# Single edits to a nanobody against an Akkermansiaceae STAS domain

Target, a STAS domain from Akkermansiaceae: MVNTDSSITYHVFDRFLWVRCANRGSFVNSSILKSIADQYVDDGGRCVVVDLEICAGVDSTFMGTMAGIARRLMPLGGSLQVATPSERSRAALESLGLDALMEIDPPTAPWRGHLDELRAELHSSDIPMDMPDLDRTKHVLDAHNTLSDISPENAEQFKYVRESLEEEIKRKS

Starting nanobody (VHH), numbered sequentially along the chain: QVQLVESGGALVQPGGSLRLSCAASGFTTKNYYMRWYRQAPGKEREWVAGMLMKIGETSYEDSVKGRFTISRDDARNTVYLQMNSLKPEDTAVYYCNVLKGRNYWGQGTQVTVSS

This is the structural model for those sequences.
């Protein structure tokens, strides 16, 4: 039995990392997105594209993870782009102010007109979905801290979630 | 509609100083990631400096650290680039940029460092 996440597929192209999320972007698969993007940036990559065409929805942990990747790229002169989000996913990103950190479906992106070819090159992640419970709790907290740092409105919205996660970490450590 | 207008570009001697301004309209700069880029003749546009305005976090390209400072005047909806100790290699058209779901650019202002 293979315990890998097929909802995340990706490929490192010459000018960007392309990561596609199927079904839902959530706390379940957001660590996979982070791992792929972090390795790409470690290797000198500077442009990350998150493809949401076949993604039915994104939760706050997934969006916070996207925000963290964008924040890491900023001082490097890099960028995060979102390709082909549903109107629901776009609204979710914008409601948290993420349009200040990333390009959302940019009309002049170099990958436009090449989507079929790009998507044909994607492969499943080998990264295991399982991780220690404490590590997952810390990942979720980090994502919400990142969202909270974007604006006072986000800080207030996620105050209880952050407090609950901080308490849980104290009990488990 | 988002509009960015750069000003303050000039001819200066090496070692001189210059302050560029970026006046913004159609959005409030304090809510966004404001950046400066530059493009020398025959070269790619390169990132120079940025500020995540909500929290005041600044970052700089290595060759300008310690010489350039990004700052703001929220009442005027304006971002600045203070450039000190200018060198001939700083010669470029300087562009203001904002990320608001997509990149918006000004038309640029020419900085020339020459004796």
């Amino acid at each position: 039995m293979v315990n890998t996440d097929s909802s995340i597929t990706y490929h490192v192209f010459d000018r960007f990392l392309w990561v596609r999320c199927a079904n839902r972007g959530s706390f379940v698969n957001s660590s996979i997105l982070k791992s792929i993007a972090d390795q790409y940036v470690d290797d000198g990559g500077r442009c990350v594209v998150v493809d949401l065409e076949i993604c039915a929805g994104v939760d706050s942990t997934f969006m916070g993870t996207m925000a963290g990747i964008a924040r890491r790229l900023m001082p490097l002169g890099g960028s995060l782009q979102v390709a082909t989000p549903s109107e629901r996913s776009r609204a979710a990103l914008e409601s948290l102010g993420l349009d200040a950190l990333m390009e959302i479906d940019p009309p002049t992106a170099p990958w436009r007109g090449h989507l079929d070819e790009l998507r044909a090159e994607l492969h499943s992640s080998d990264i295991p979905m399982d991780m220690p419970d404490l590590d997952r709790t810390k990942h979720v907290l980090d994502a919400h801290n990142t969202l909270s740092d974007i604006s006072p409105e986000n800080a207030e919205q996620f105050k209880y979630v952050r407090e609950s996660l901080e308490e849980e970490i104290k009990r488990k450590s | 509609q988002v509009q960015l207008v750069e000003s303050g570009g000039a001819l200066v001697q090496p070692g001189g100083s210059l302050r560029l301004s970026c006046a913004a309209s159609g959005f409030t700069t304090k809510n966004y990631y404001m950046r400066w880029y530059r493009q020398a003749p025959g070269k790619e546009r390169e990132w120079v400096a940025g500020m995540l305005m909500k929290i005041g976090e600044t970052s700089y390209e290595d060759s300008v650290k310690g010489r350039f400072t990004i700052s703001r005047d929220d009442a005027r909806n304006t971002v600045y680039l203070q450039m000190n100790s200018l060198k001939p290699e700083d010669t470029a058209v300087y562009y203001c940029n904002v990320l608001k779901g997509r990149n918006y650019w000004g038309q640029g202002t020419q900085v020339t460092v020459s004796s």

Nothing was measured in a laboratory: all structures were predicted, and each effect was judged by the prediction model's score for the interface.

## The CDR2 and CDR3 contact surfaces

The first mutant, S59K, had a weaker modelled interaction than the starting design, which remained the running best. Ser59 in the binder's CDR2 lay against Pro75 in a target helix, and lysine kept that contact without adding another. A long, charged side chain probably had little to offer beside the nonpolar proline ring.

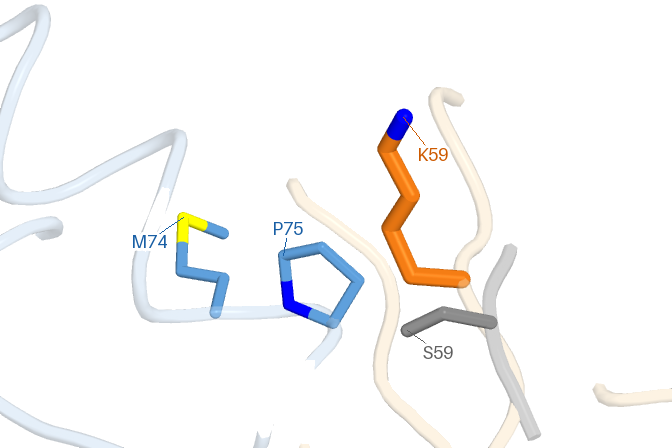
S59K beside target Met74 and Pro75, with the old side chain in gray, the new one in orange and target residues in blue. Only one of the repeated predictions is pictured each time, with dashes for its possible hydrogen bonds; the discussion ignores those that don't recur across predictions.

K100H, in CDR3, was computed to be strongly unfavorable and was discarded. Binder Lys100 only grazed target Asp99, as did the histidine, so the contacts did not explain so large a change. Losing a positive charge near the aspartate may have contributed.

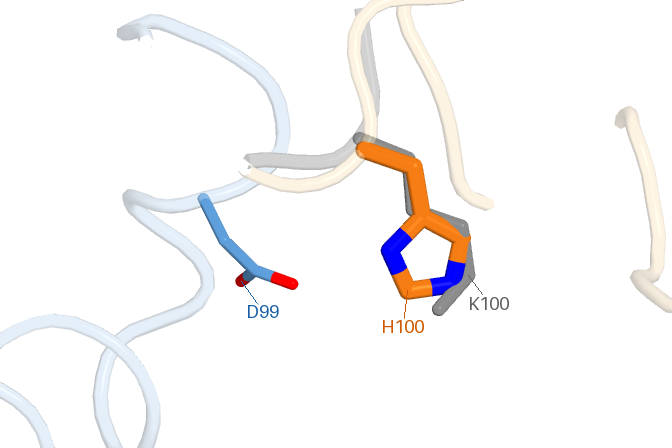
K100H with target Asp99.

With L52K, the modelled interaction became much weaker, and the edit was dropped. Leu52 in CDR2 had rested against target Arg71, whereas the lysine mutant could not be placed on the target with confidence. Its contacts were therefore unknown, but repulsion between the new positive charge and the arginine was a plausible cause.

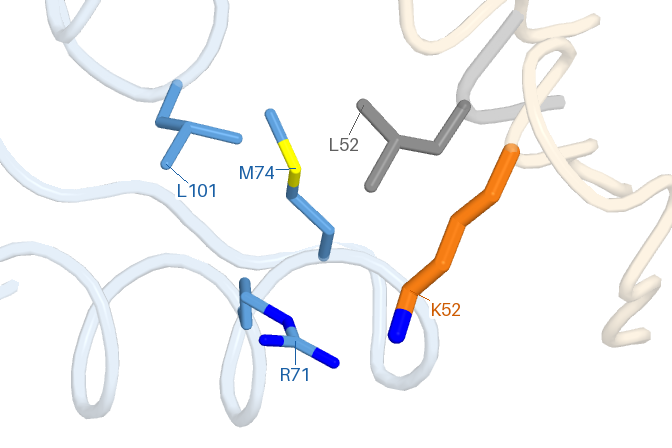
L52K with target Arg71, Met74 and Leu101.

G101T was far inferior by the score and was not kept. Gly101 in the binder's CDR3 formed main-chain hydrogen bonds with the main chain of target Asp99 and Ile104, and with threonine there was no reliable model of the complex. Such pairing brings two backbones close together, and a branched side chain may have lacked room or disfavored a loop shape open to glycine.

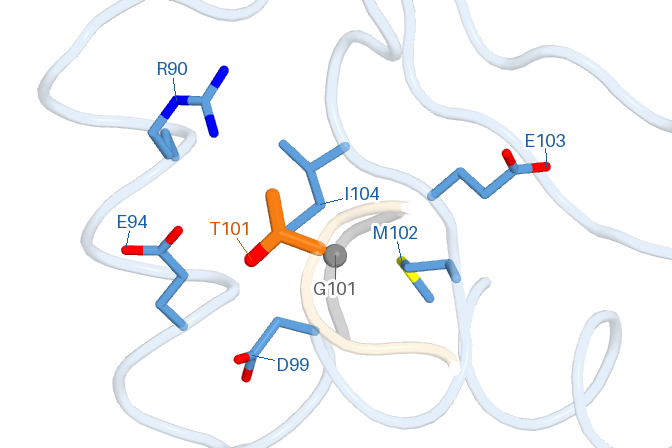
G101T among target Arg90, Glu94, Asp99, Met102, Glu103 and Ile104.

At the next CDR3 position, R102K weakened the modelled interaction and was set aside. Arginine and lysine each made only marginal contact with target Glu103. The charge was conserved, and the contacts offered no clear reason for the decline.

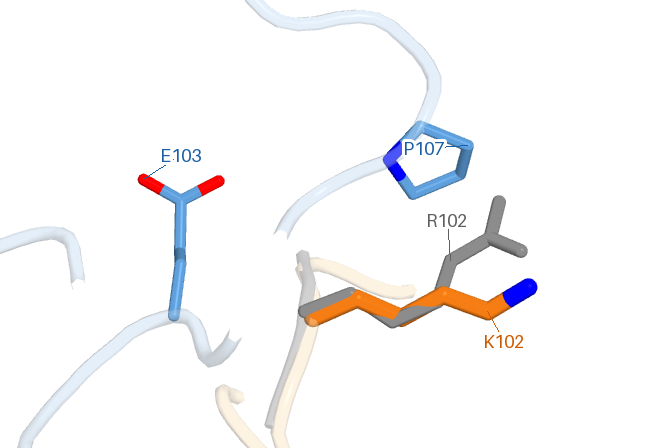
R102K with target Glu103 and Pro107.

The CDR2 edit L52I was computed to be unfavorable, so the binder kept Leu52. Isoleucine maintained the contact with target Arg71 and also reached Met74, but the added contact did not bring a better outcome. Since this edit preserved size and nonpolar character, the site appeared sensitive to shape as well as charge, perhaps fitting poorly with a branch next to the backbone.

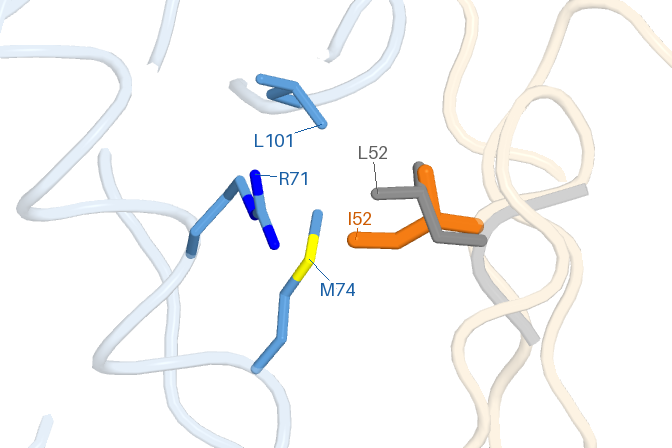
L52I with target Arg71, Met74 and Leu101.

## The regions near target Ala100 and Glu103

Y32D, in CDR1, was inferior by the score and was not carried forward. Binder Tyr32 had packed against target Ala100, which the shorter aspartate scarcely reached. Elsewhere, the binder's framework residue Trp47 gained contacts with target Met74 and Leu76, and binder Lys54 with target Pro152. These apparently did not make up for replacing an aromatic ring with a negative charge next to a nonpolar residue.

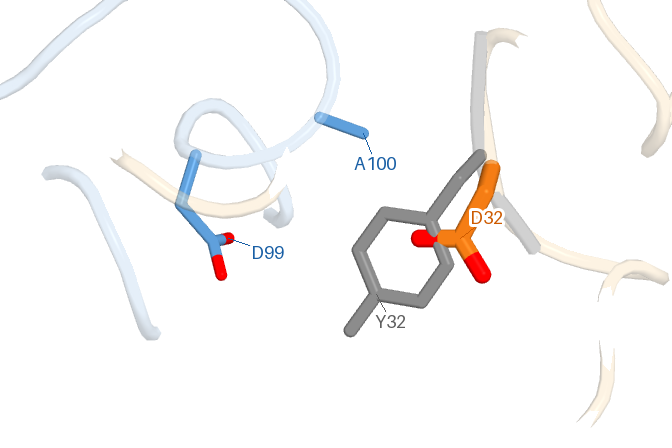
Y32D with target Asp99 and Ala100.

R102L strengthened the modelled interaction, and this mutant became the running best. Where the binder's arginine had merely brushed target Glu103, leucine settled against Pro106 and Pro107 in a target loop. The neighboring binder residue, Asn103, also gained packing against Glu103. Proline rings offer a nonpolar surface, which probably suited leucine better than either arginine or lysine, despite the acidic residue nearby.

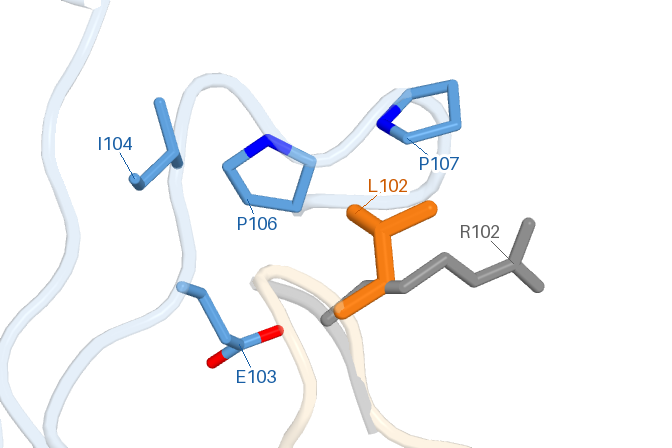
R102L with target Glu103, Ile104, Pro106 and Pro107.

## The charged residues of CDR2

Made on the R102L background, K54A was computed to be unfavorable and was discarded. Binder Lys54 had formed a salt bridge with Glu153 in a helix toward the target's C-terminus. Alanine made only faint contact with target Asp149 and Ile150. The loss of the charge pair was the likely cause, as a methyl group could supply neither the reach nor the charge of lysine.

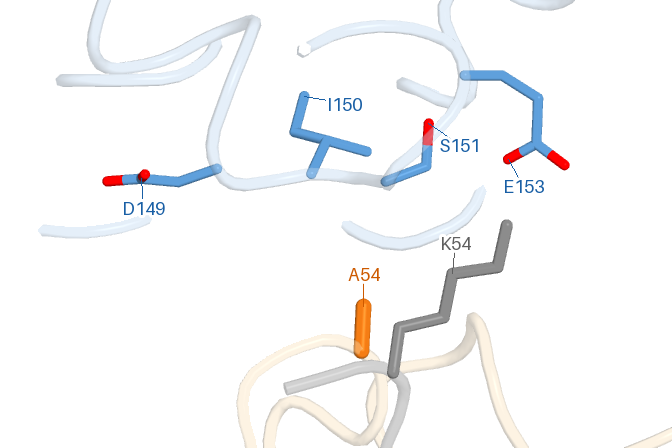
K54A with target Asp149, Ile150, Ser151 and Glu153.

The modelled interaction was weaker with E57D than in the running best, which stayed unchanged. Binder Glu57 formed a salt bridge with target Arg71; aspartate preserved it, and binder Leu52 gained contact with target Met74. The contacts alone thus did not account for the outcome. Being one methylene shorter, aspartate may have met the arginine with poorer geometry.

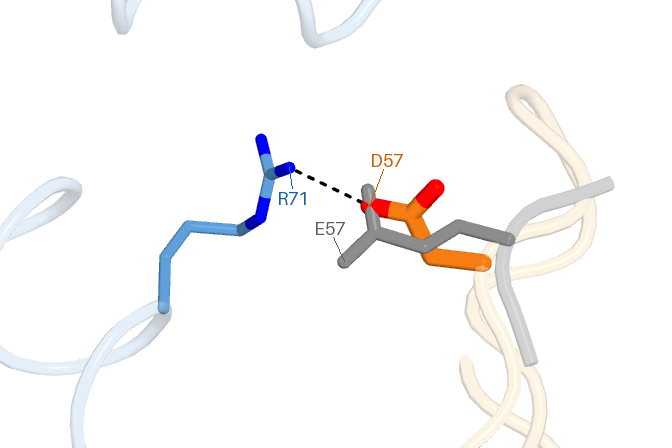
E57D with target Arg71.

## The surfaces facing target Met74 to Gly78 and Ala100 to Glu103

L99M was inferior by the score and was not retained. Leu99 in the binder's CDR3 lay across target Ala100, Leu101, Met102 and Glu103, where a helix gives way to a loop. Methionine touched the same residues, so no lost contact explained the difference. The compact, branched leucine may have filled this largely nonpolar site better than a more flexible chain.

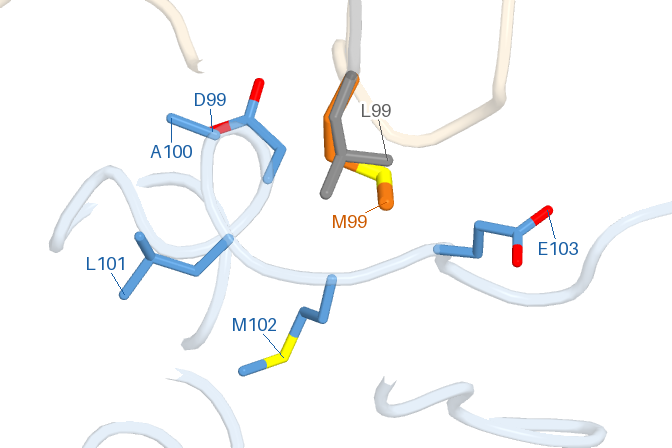
L99M with target Asp99, Ala100, Leu101, Met102 and Glu103.

R35L, in CDR1, greatly weakened the modelled interaction and was abandoned. Binder Arg35 had only a slight contact with target Gly78, yet the leucine mutant yielded no dependable arrangement of the two proteins. That contact seemed too small to explain the effect. The arginine may instead have supported the shape or electrostatics of the nanobody's binding face.

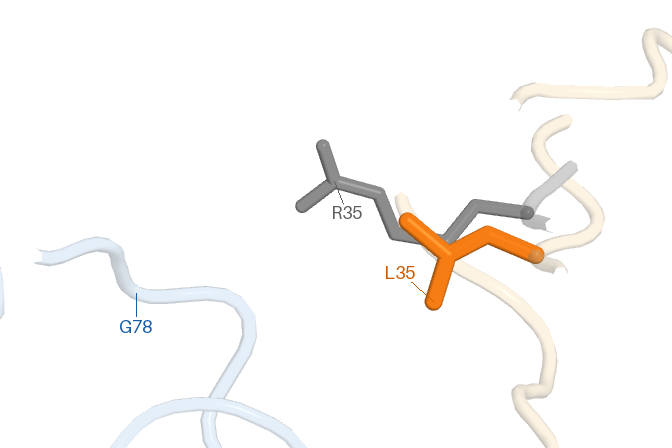
R35L with target Gly78.

N103S was computed to be favorable and joined R102L in the running best. Asn103 in the binder's CDR3 had packed against target Glu103 and hydrogen-bonded to it. Serine gave up the packing but still formed a hydrogen bond, and it added another to Glu103 that involved the backbone. The smaller polar side chain may have allowed a closer, better-aligned approach to the glutamate.

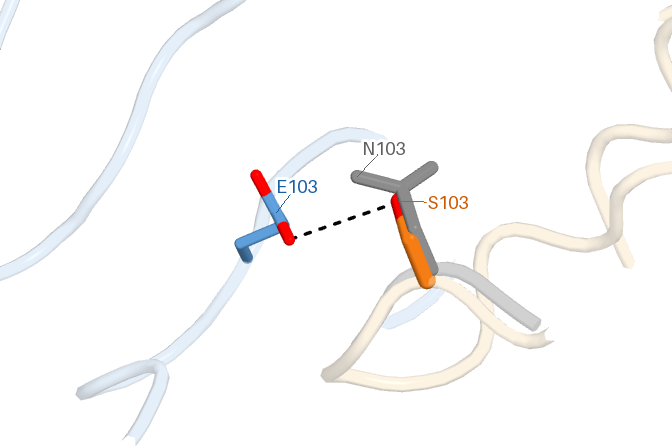
N103S with target Glu103.

On the R102L+N103S background, Y33V proved far inferior by the score and was dropped. Tyr33 in the binder's CDR1 packed against target Met74, and valine did too. The other changes lay in CDR2: binder Leu52 gained target Met74 but lost Leu101, and binder Ile55 lost target Ile150. A short, branched residue at position 33 may have left space that let the adjacent loop shift away from these nonpolar partners.

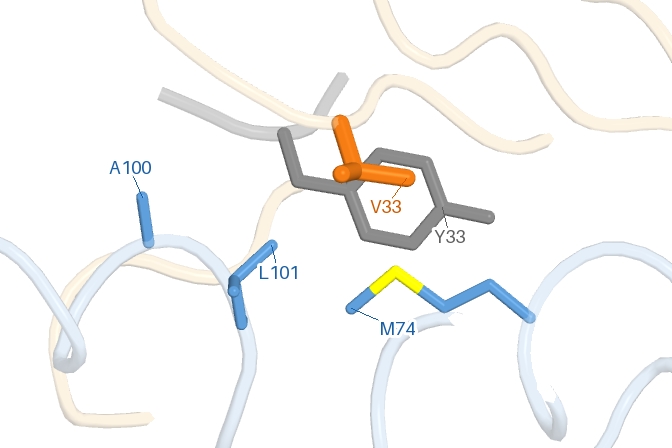
Y33V with target Met74, Ala100 and Leu101.

Y33Q made the modelled interaction stronger and was added to the running best. Like tyrosine, the binder's glutamine packed against target Met74, and it also formed a hydrogen bond to the backbone of target Ala100. Binder Tyr32 lost its contact with Ala100 at the same time. Taken with the valine result, this suggested that position 33 needed reach and a suitably placed polar tip, while an aromatic ring was dispensable.

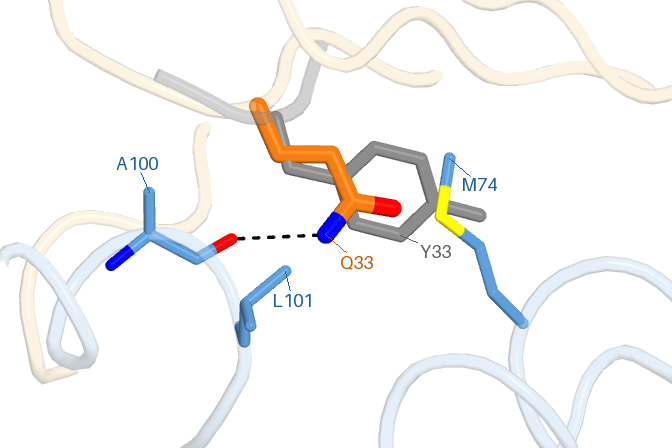
Y33Q with target Met74, Ala100 and Leu101.

S59A left the modelled interaction essentially unchanged, and the running best kept its serine. Alanine at this CDR2 position lay against target Pro75 just as serine had, implying that the hydroxyl contributed little. Alongside S59K, the result suggested a site suited to small side chains, whether polar or not.

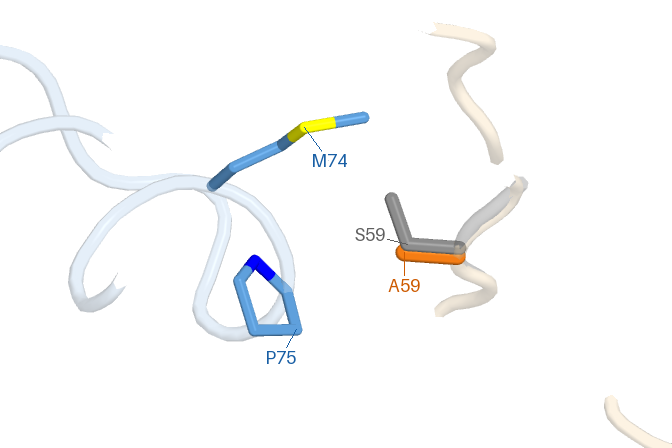
S59A with target Met74 and Pro75.

## The complex and the target's preferences

The best design overall carried Y33Q+R102L+N103S. It was far superior to the starting nanobody by the score, and its interface was predicted with confidence.

Final sequence: QVQLVESGGALVQPGGSLRLSCAASGFTTKNYQMRWYRQAPGKEREWVAGMLMKIGETSYEDSVKGRFTISRDDARNTVYLQMNSLKPEDTAVYYCNVLKGLSYWGQGTQVTVSS

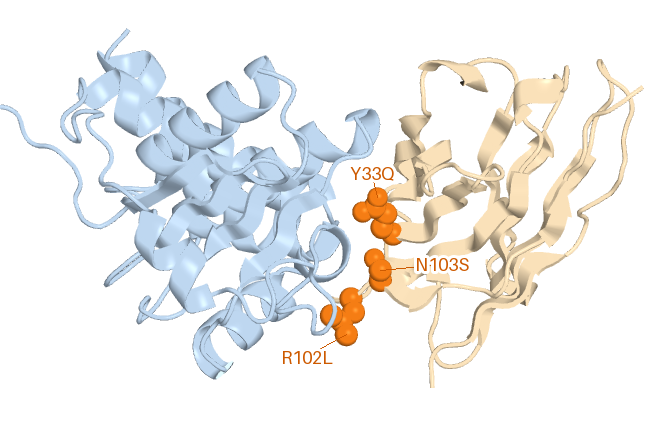
The whole final complex, with the target in pale blue, the binder in pale orange and the side chains that differ from the start as orange spheres.

The predictions favored a binder whose CDR3 followed the target from Asp99 to Pro107. This called for leucine at binder position 99 over target Ala100 to Glu103, and glycine at 101 for backbone pairing with target Asp99 and Ile104. Nonpolar leucine was preferred at 102, against target Pro106 and Pro107, and a small hydrogen-bonding serine at 103, beside target Glu103.

In CDR1, the predictions favored glutamine at 33, linking target Met74 with the Ala100 backbone. In CDR2, they favored Leu52 against target Arg71, Leu101 and Ile150, together with two salt bridges: binder Lys54 to target Glu153, and binder Glu57 to target Arg71. Serine or alanine served at 59, beside target Pro75. Binder Trp47 also contacted target Pro75 and Gly77, and binder Ile55 contacted target Ile150, although neither position was varied.

The largest predicted losses came from lysine at binder position 52, threonine at 101, valine at 33, and the replacement of Arg35 or Lys100, both of which scarcely touched the target. The predictions also argued against aspartate at 32, alanine at 54 and lysine at 59, and against the conservative edits L52I, E57D, L99M and R102K, even though these kept their original contacts.